# Tuning a minibinder against exodeoxyribonuclease VII

Our target is the large subunit of exodeoxyribonuclease VII from an unclassified Pseudomonas.

Target sequence: MTAPDPIEQHLTLSAYLTQIQKAIRAAVPDSCWVVAELSDFKRRPNGHCYMDILESREGAEVAKARCTMFANVAGKVLGEWQQATGGLPQAGMNVLLKVRADFSPQ

Starting binder: DDFGKYFKPLYKKGQKEITPEQEKAMREFLRKELSKDPDLSEEQIEEIIEVVIRVWKEAVKRGRPSQFVIVWAEDENQ

Modelled complex:
Amino acid sequence: MTAPDPIEQHLTLSAYLTQIQKAIRAAVPDSCWVVAELSDFKRRPNGHCYMDILESREGAEVAKARCTMFANVAGKVLGEWQQATGGLPQAGMNVLLKVRADFSPQ
Amino acid sequence: DDFGKYFKPLYKKGQKEITPEQEKAMREFLRKELSKDPDLSEEQIEEIIEVVIRVWKEAVKRGRPSQFVIVWAEDENQ
């Protein structure tokens, strides 16, 4: 989504949120390796998975995020995970993830 | 694809500290796997390794599962 023409300038909610998404992608465009602890894992009926991750220091949570694993890759990822660990993702596991920052307009 | 790589060191029953051999093996594993990422400099790789080793040592001391899972999930839909 590009900015609207000046003469027709007004922002619908979707246009505004798209501008935010573009700003985030421009500012943090690269994937990044992140060390974190898994705090939750959810497998949805539609095949999407969510991984909540956190960082703790001295028993206190200092950061958290939600990672989305889309259905089209989830089967492969979980299969590799099961082969490597003998199970599915569980809270308390330490992970080293390569993630890309994003923002959803919806 | 080498997605979902995993390092599982052997532990003695009741072990509360990683051994120098375990640490060396983990460092070599991490360096090997992270070097596959062309976006990482050697300095960045070493920084990541130090963080992982620190977290690993703390987990072992607490008796928690001493497993690390490396996930290179390039989600083409994101």

Every structure and outcome here is a computed prediction, with no experiment behind it.

## 1. Y6→I

We begin with Y6→I, in the binder's first strand, and the modelled interface holds steady. Tyrosine lies against A84 and T85 on a target helix, while isoleucine reaches only A84, so the ring seems dispensable. The parent, our best design so far, changes only when a variant scores above it.

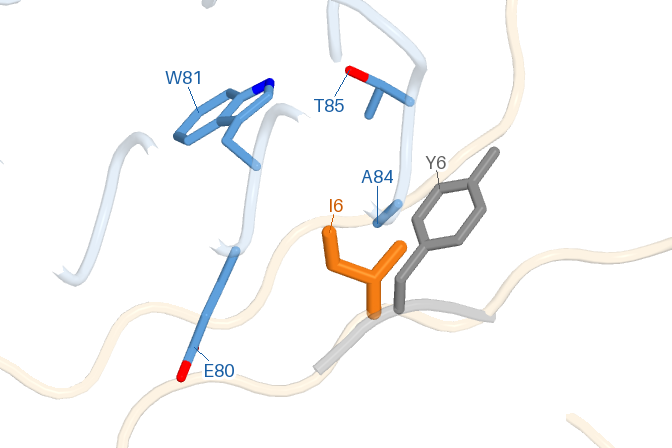
Y6→I, with the old side chain gray, the new one orange, and target E80, W81, A84 and T85 blue. Only one of the repeated predictions is pictured each time, with dashes for its possible hydrogen bonds; the discussion ignores those that don't recur across predictions.

## 2. Q78→M

At the binder's tail, Q78→M scores level with the parent. Glutamine rests on target F70, whereas methionine finds no lasting partner. That contact apparently contributes little.

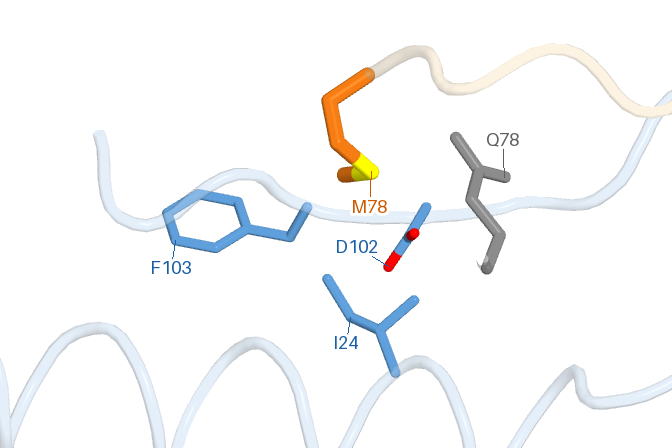
Q78→M, with the old binder laid onto the new pose, near target I24, D102 and F103.

## 3. Q22→A

Q22→A, in the binder's first helix, leaves the prediction essentially unchanged. Neither residue keeps in contact with the target, which probably explains why trimming the side chain matters so little.

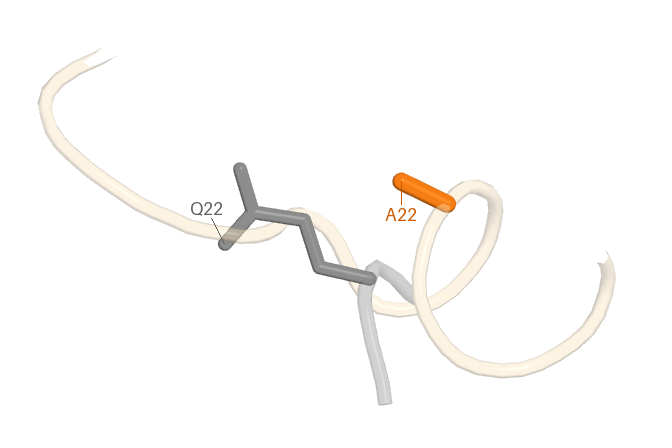
Q22→A, with no target residue close enough to draw.

## 4. L40→Y

Next comes L40→Y, in a binder loop, and it ties with the parent. Both side chains lean on target W33, and tyrosine adds a hydrogen bond to its backbone. Notice that an extra hydrogen bond need not bring a predicted gain.

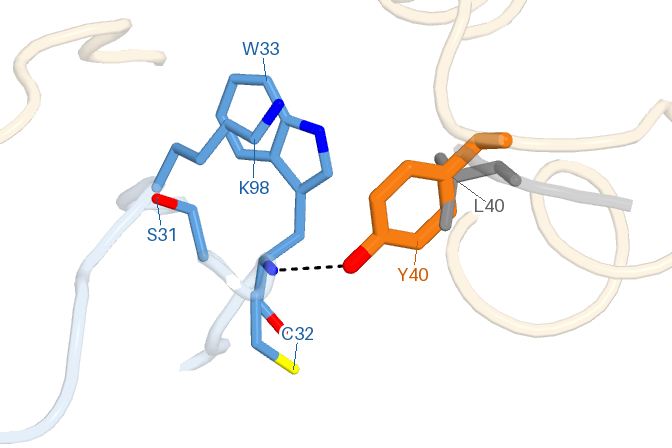
L40→Y beside target S31, C32, W33 and K98.

## 5. G4→V

With G4→V, in the first strand, the modelled interface improves. Glycine has no stable contact, but valine nestles against target E80 and W81, and its backbone hydrogen-bonds to E80. Binder F3 also gains a backbone hydrogen bond to E80 and a contact with target K76, while binder L34 reaches target L96.

Valine favors an extended backbone, so it plausibly steadies this strand while adding nonpolar surface. This variant becomes the parent.

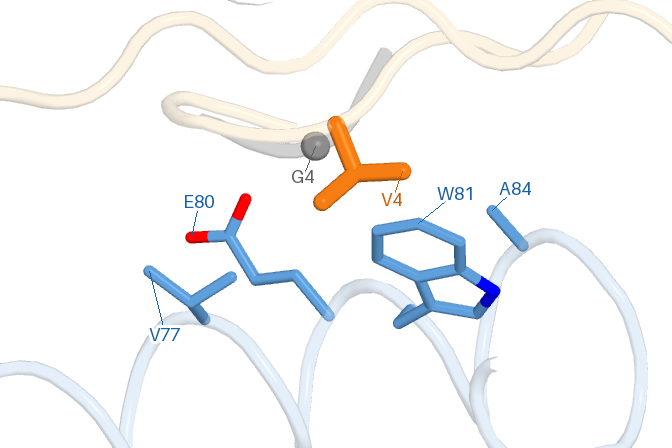
G4→V beside target V77, E80, W81 and A84.

## 6. Y6→L/D39→Q

The pair Y6→L/D39→Q brings neither a predicted gain nor a loss. Leucine still covers target A84 and T85, and in the loop, glutamine replaces a salt bridge to target K98 with a hydrogen bond. Elsewhere, binder L34 leaves target L96, and binder Q67 loses its backbone hydrogen bond with target N94. None of these lost interactions looks essential here.

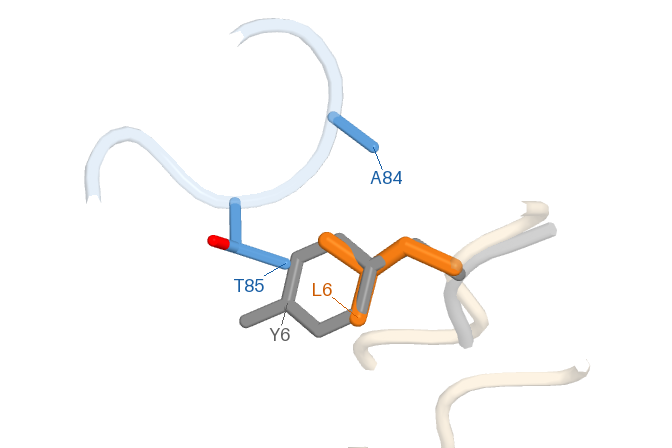
Y6→L beside target A84 and T85.

## 7. A59→R/F68→W

A59→R/F68→W scores above the parent. In the second helix, where alanine has no regular partner, arginine forms a salt bridge with target E37 and hydrogen bonds to target N94 and the G92 backbone. In the second strand, tryptophan keeps phenylalanine's contact with N94 and extends to target V35.

A long cation suits that polar patch, and a broader ring can cover more nonpolar surface. This variant cannot divide the credit, and we carry both mutations forward.

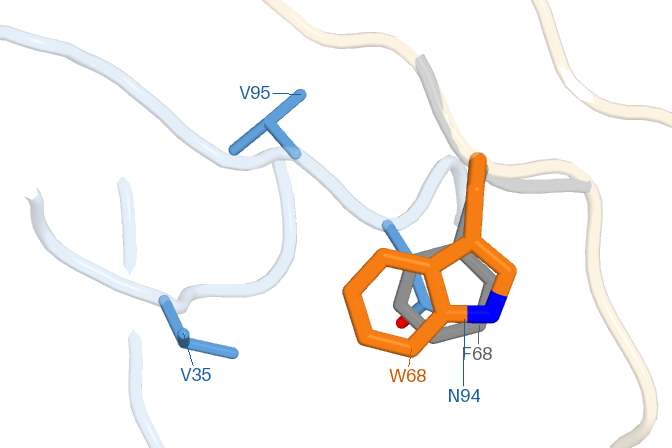
F68→W beside target V35, N94 and V95.

## 8. S66→G

S66→G, in the loop before the second strand, makes no appreciable difference to the prediction. Serine hydrogen-bonds to the backbone of target G92, while glycine merely grazes target N94. The bond seems expendable, though the parent keeps its serine.

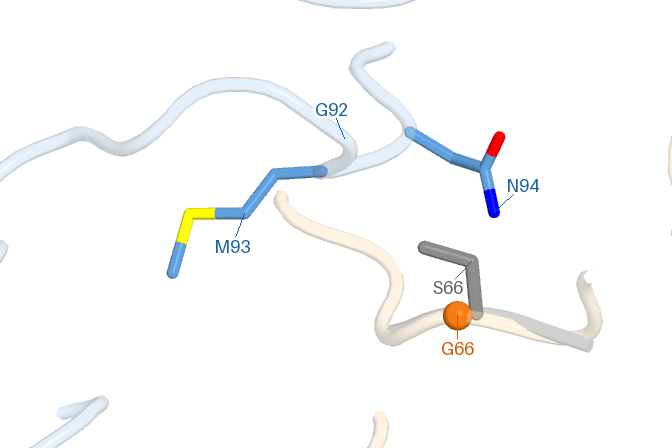
S66→G beside target G92, M93 and N94.

## 9. R62→Q/Q67→M

For R62→Q/Q67→M, we get a predicted loss. In the second helix, glutamine gives up arginine's contact with target E58. In the second strand, methionine meets target T85, but the backbone hydrogen bond to target N94 disappears. Binder W68 also picks up target V95. Either mutation could be responsible, and since variant 6 sheds the same backbone bond harmlessly, that alone is a weak explanation.

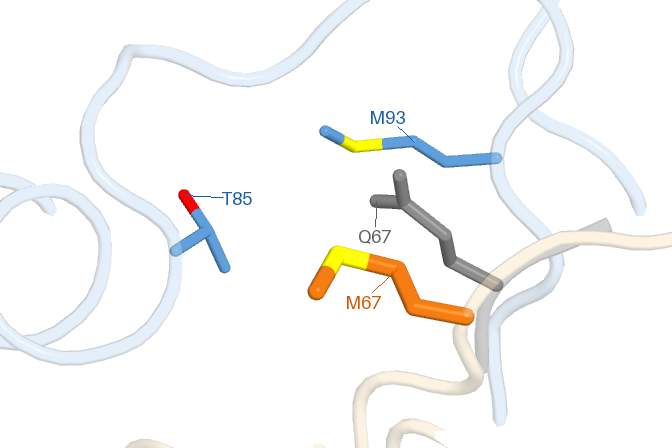
Q67→M beside target T85 and M93.

## 10. R62→K

R62→K scores on a par with the parent. Arginine lies against target E58, whereas lysine only brushes E58 and G59. Binder W68 gains target V95, and binder D1 moves away from the like-charged target E80. Close packing at position 62 seems optional, at least while the positive charge remains.

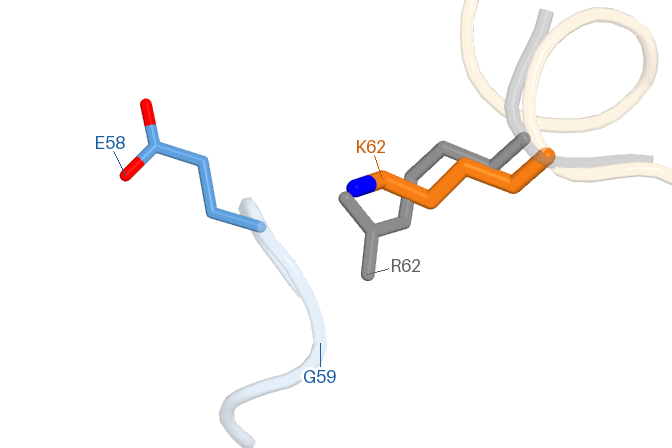
R62→K beside target E58 and G59.

## 11. L34→K/D37→E

With L34→K/D37→E, the modelled interface deteriorates sharply. In the first helix, leucine touches target W33 and L96, but lysine keeps only W33. In the following loop, glutamate preserves the salt bridge to target K98 and rests against W33 without aspartate's hydrogen bond. Binder D39 loses its own bridge to K98, and binder D1 moves away from target E80.

Recall that variant 6 tolerates losing both the L96 contact and the D39 bridge. Likelier causes are the new charge on a hydrophobic patch or the missing bond to W33, which we cannot separate.

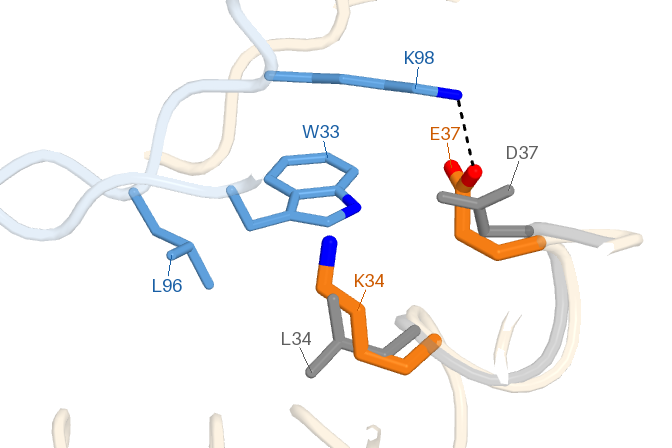
L34→K/D37→E beside target W33, L96 and K98.

## 12. V4→D

V4→D produces a large predicted loss. In this parent, valine sits against target V77, E80 and W81, with a backbone hydrogen bond to E80. Aspartate holds none of these. Binder F3 also loses target K76, V77 and its bond to E80, gaining only target Q83. A carboxylate probably suits neither the nonpolar surface nor the acidic E80, and dislodges its neighbor too.

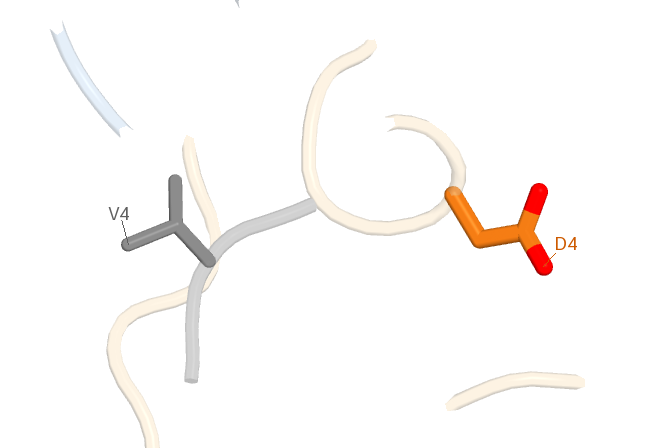
V4→D, with the old binder laid onto the new pose and no target residue close enough to draw.

## 13. W68→N

W68→N scores below the parent. Tryptophan spans target V35 and N94, while the small, polar asparagine hardly reaches N94. Binder V52 replaces binder V55 against V35, and binder V4 loses target V77. We can infer that the large ring provides useful coverage.

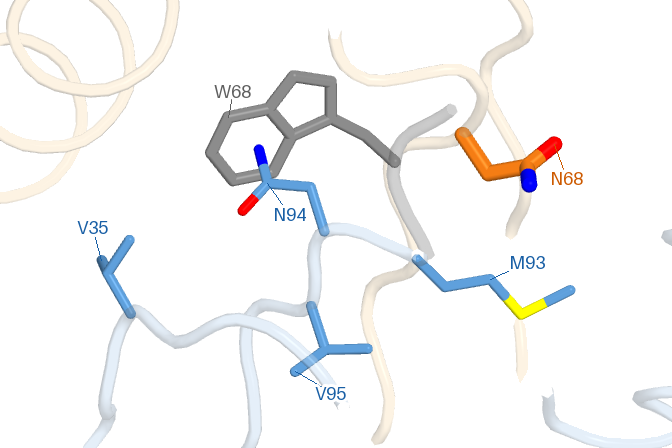
W68→N beside target V35, M93, N94 and V95.

## 14. W72→R

Just past the second strand, W72→R gives a predicted gain. Both residues lie against target W33, so the contacts do not explain the result. Arginine can interact favorably with aromatic rings, but that is only a possibility here. This variant is our new parent.

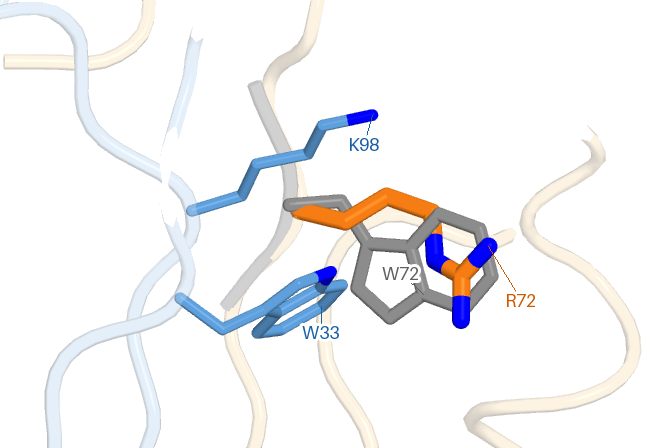
W72→R beside target W33 and K98.

## 15. V4→L/W68→F

V4→L/W68→F scores far below the parent. Leucine retains target E80, W81 and the backbone hydrogen bond, but misses target V77. Phenylalanine keeps target N94 and loses target V35. Binder E58 and R62 also both let go of the target's own E58.

Both positions remain hydrophobic, which suggests that shape and size matter, although we cannot say which mutation costs more.

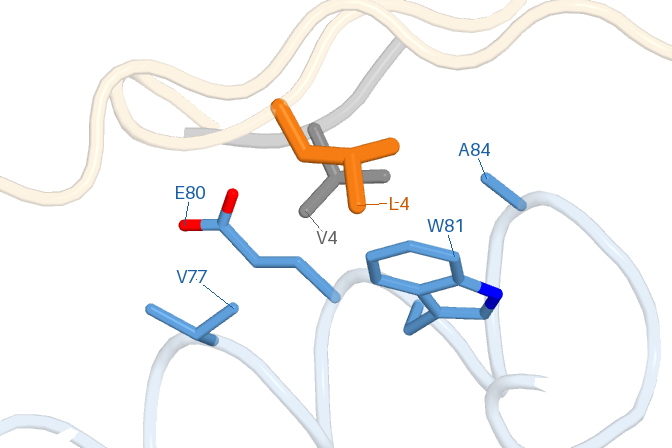
V4→L beside target V77, E80, W81 and A84.

## 16. V69→I/I70→V

In the second strand, V69→I/I70→V makes the modelled interface deteriorate. Position 69 keeps target W81 and its backbone bonds to target N94 and L96, and adds target M93. Position 70 still meets target W33 and L96, and binder V52 gains L96. These contacts offer no clear cause; perhaps moving a little bulk between neighbors spoils a close fit.

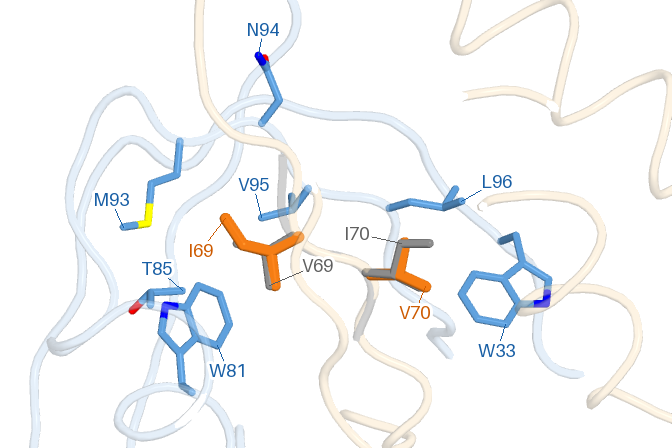
V69→I/I70→V beside target W33, W81, T85 and M93 through L96.

## 17. Q67→P

Q67→P comes out as a predicted loss. The backbone hydrogen bond to target N94 survives, while binder S66 switches its bond from N94 to the backbone of target G92. Binder V52 and W68 gain target L96 and V95, respectively. Proline's constrained backbone may strain the strand, though the contacts do not establish that.

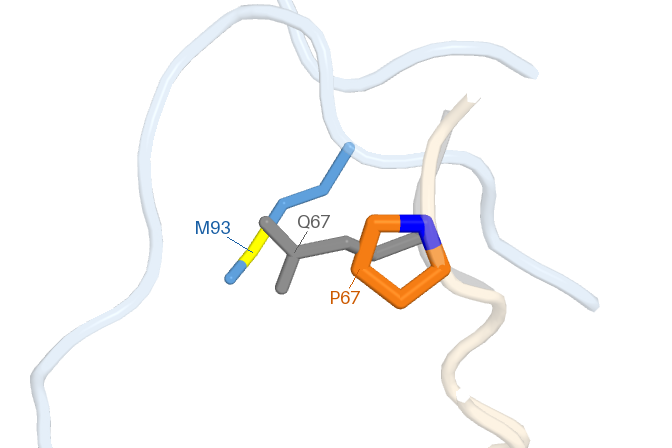
Q67→P beside target M93.

## What this target wants

Our best design is variant 14, which carries G4→V/A59→R/F68→W/W72→R. It scores far above the start, and its interface is confidently predicted.

Final binder: DDFVKYFKPLYKKGQKEITPEQEKAMREFLRKELSKDPDLSEEQIEEIIEVVIRVWKERVKRGRPSQWVIVRAEDENQ

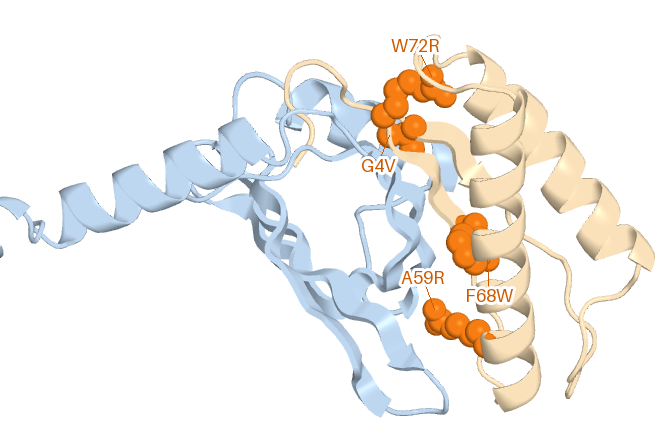
The final complex, with the target pale blue, the binder pale orange, and side chains that differ from the start as orange spheres.

The predictions favor a binder strand whose Q67, V69 and V71 pair with the backbone of target N94, L96 and K98. Around it, they favor nonpolar side chains: binder V69 and V71 against target W81, and binder L34, I48 and I70 over target W33 and L96. Nearby, binder D37 links W33 and K98, and arginine is preferred to tryptophan at binder position 72.

They also favor valine at binder position 4 against the target helix, and tryptophan at 68 across target V35 and N94. Binder R59 reaches target E37, though its contribution is never isolated. Binder positions 6, 22, 39, 40, 66 and 78 tolerate the mutations we see, and 62 accepts lysine.

Finally, the predictions argue against aspartate at binder position 4, proline at 67 and a small polar residue at 68. They also disfavor L34→K/D37→E, R62→Q/Q67→M, V4→L/W68→F and V69→I/I70→V, each judged only as a pair. On this modelled surface, even conservative swaps can be costly.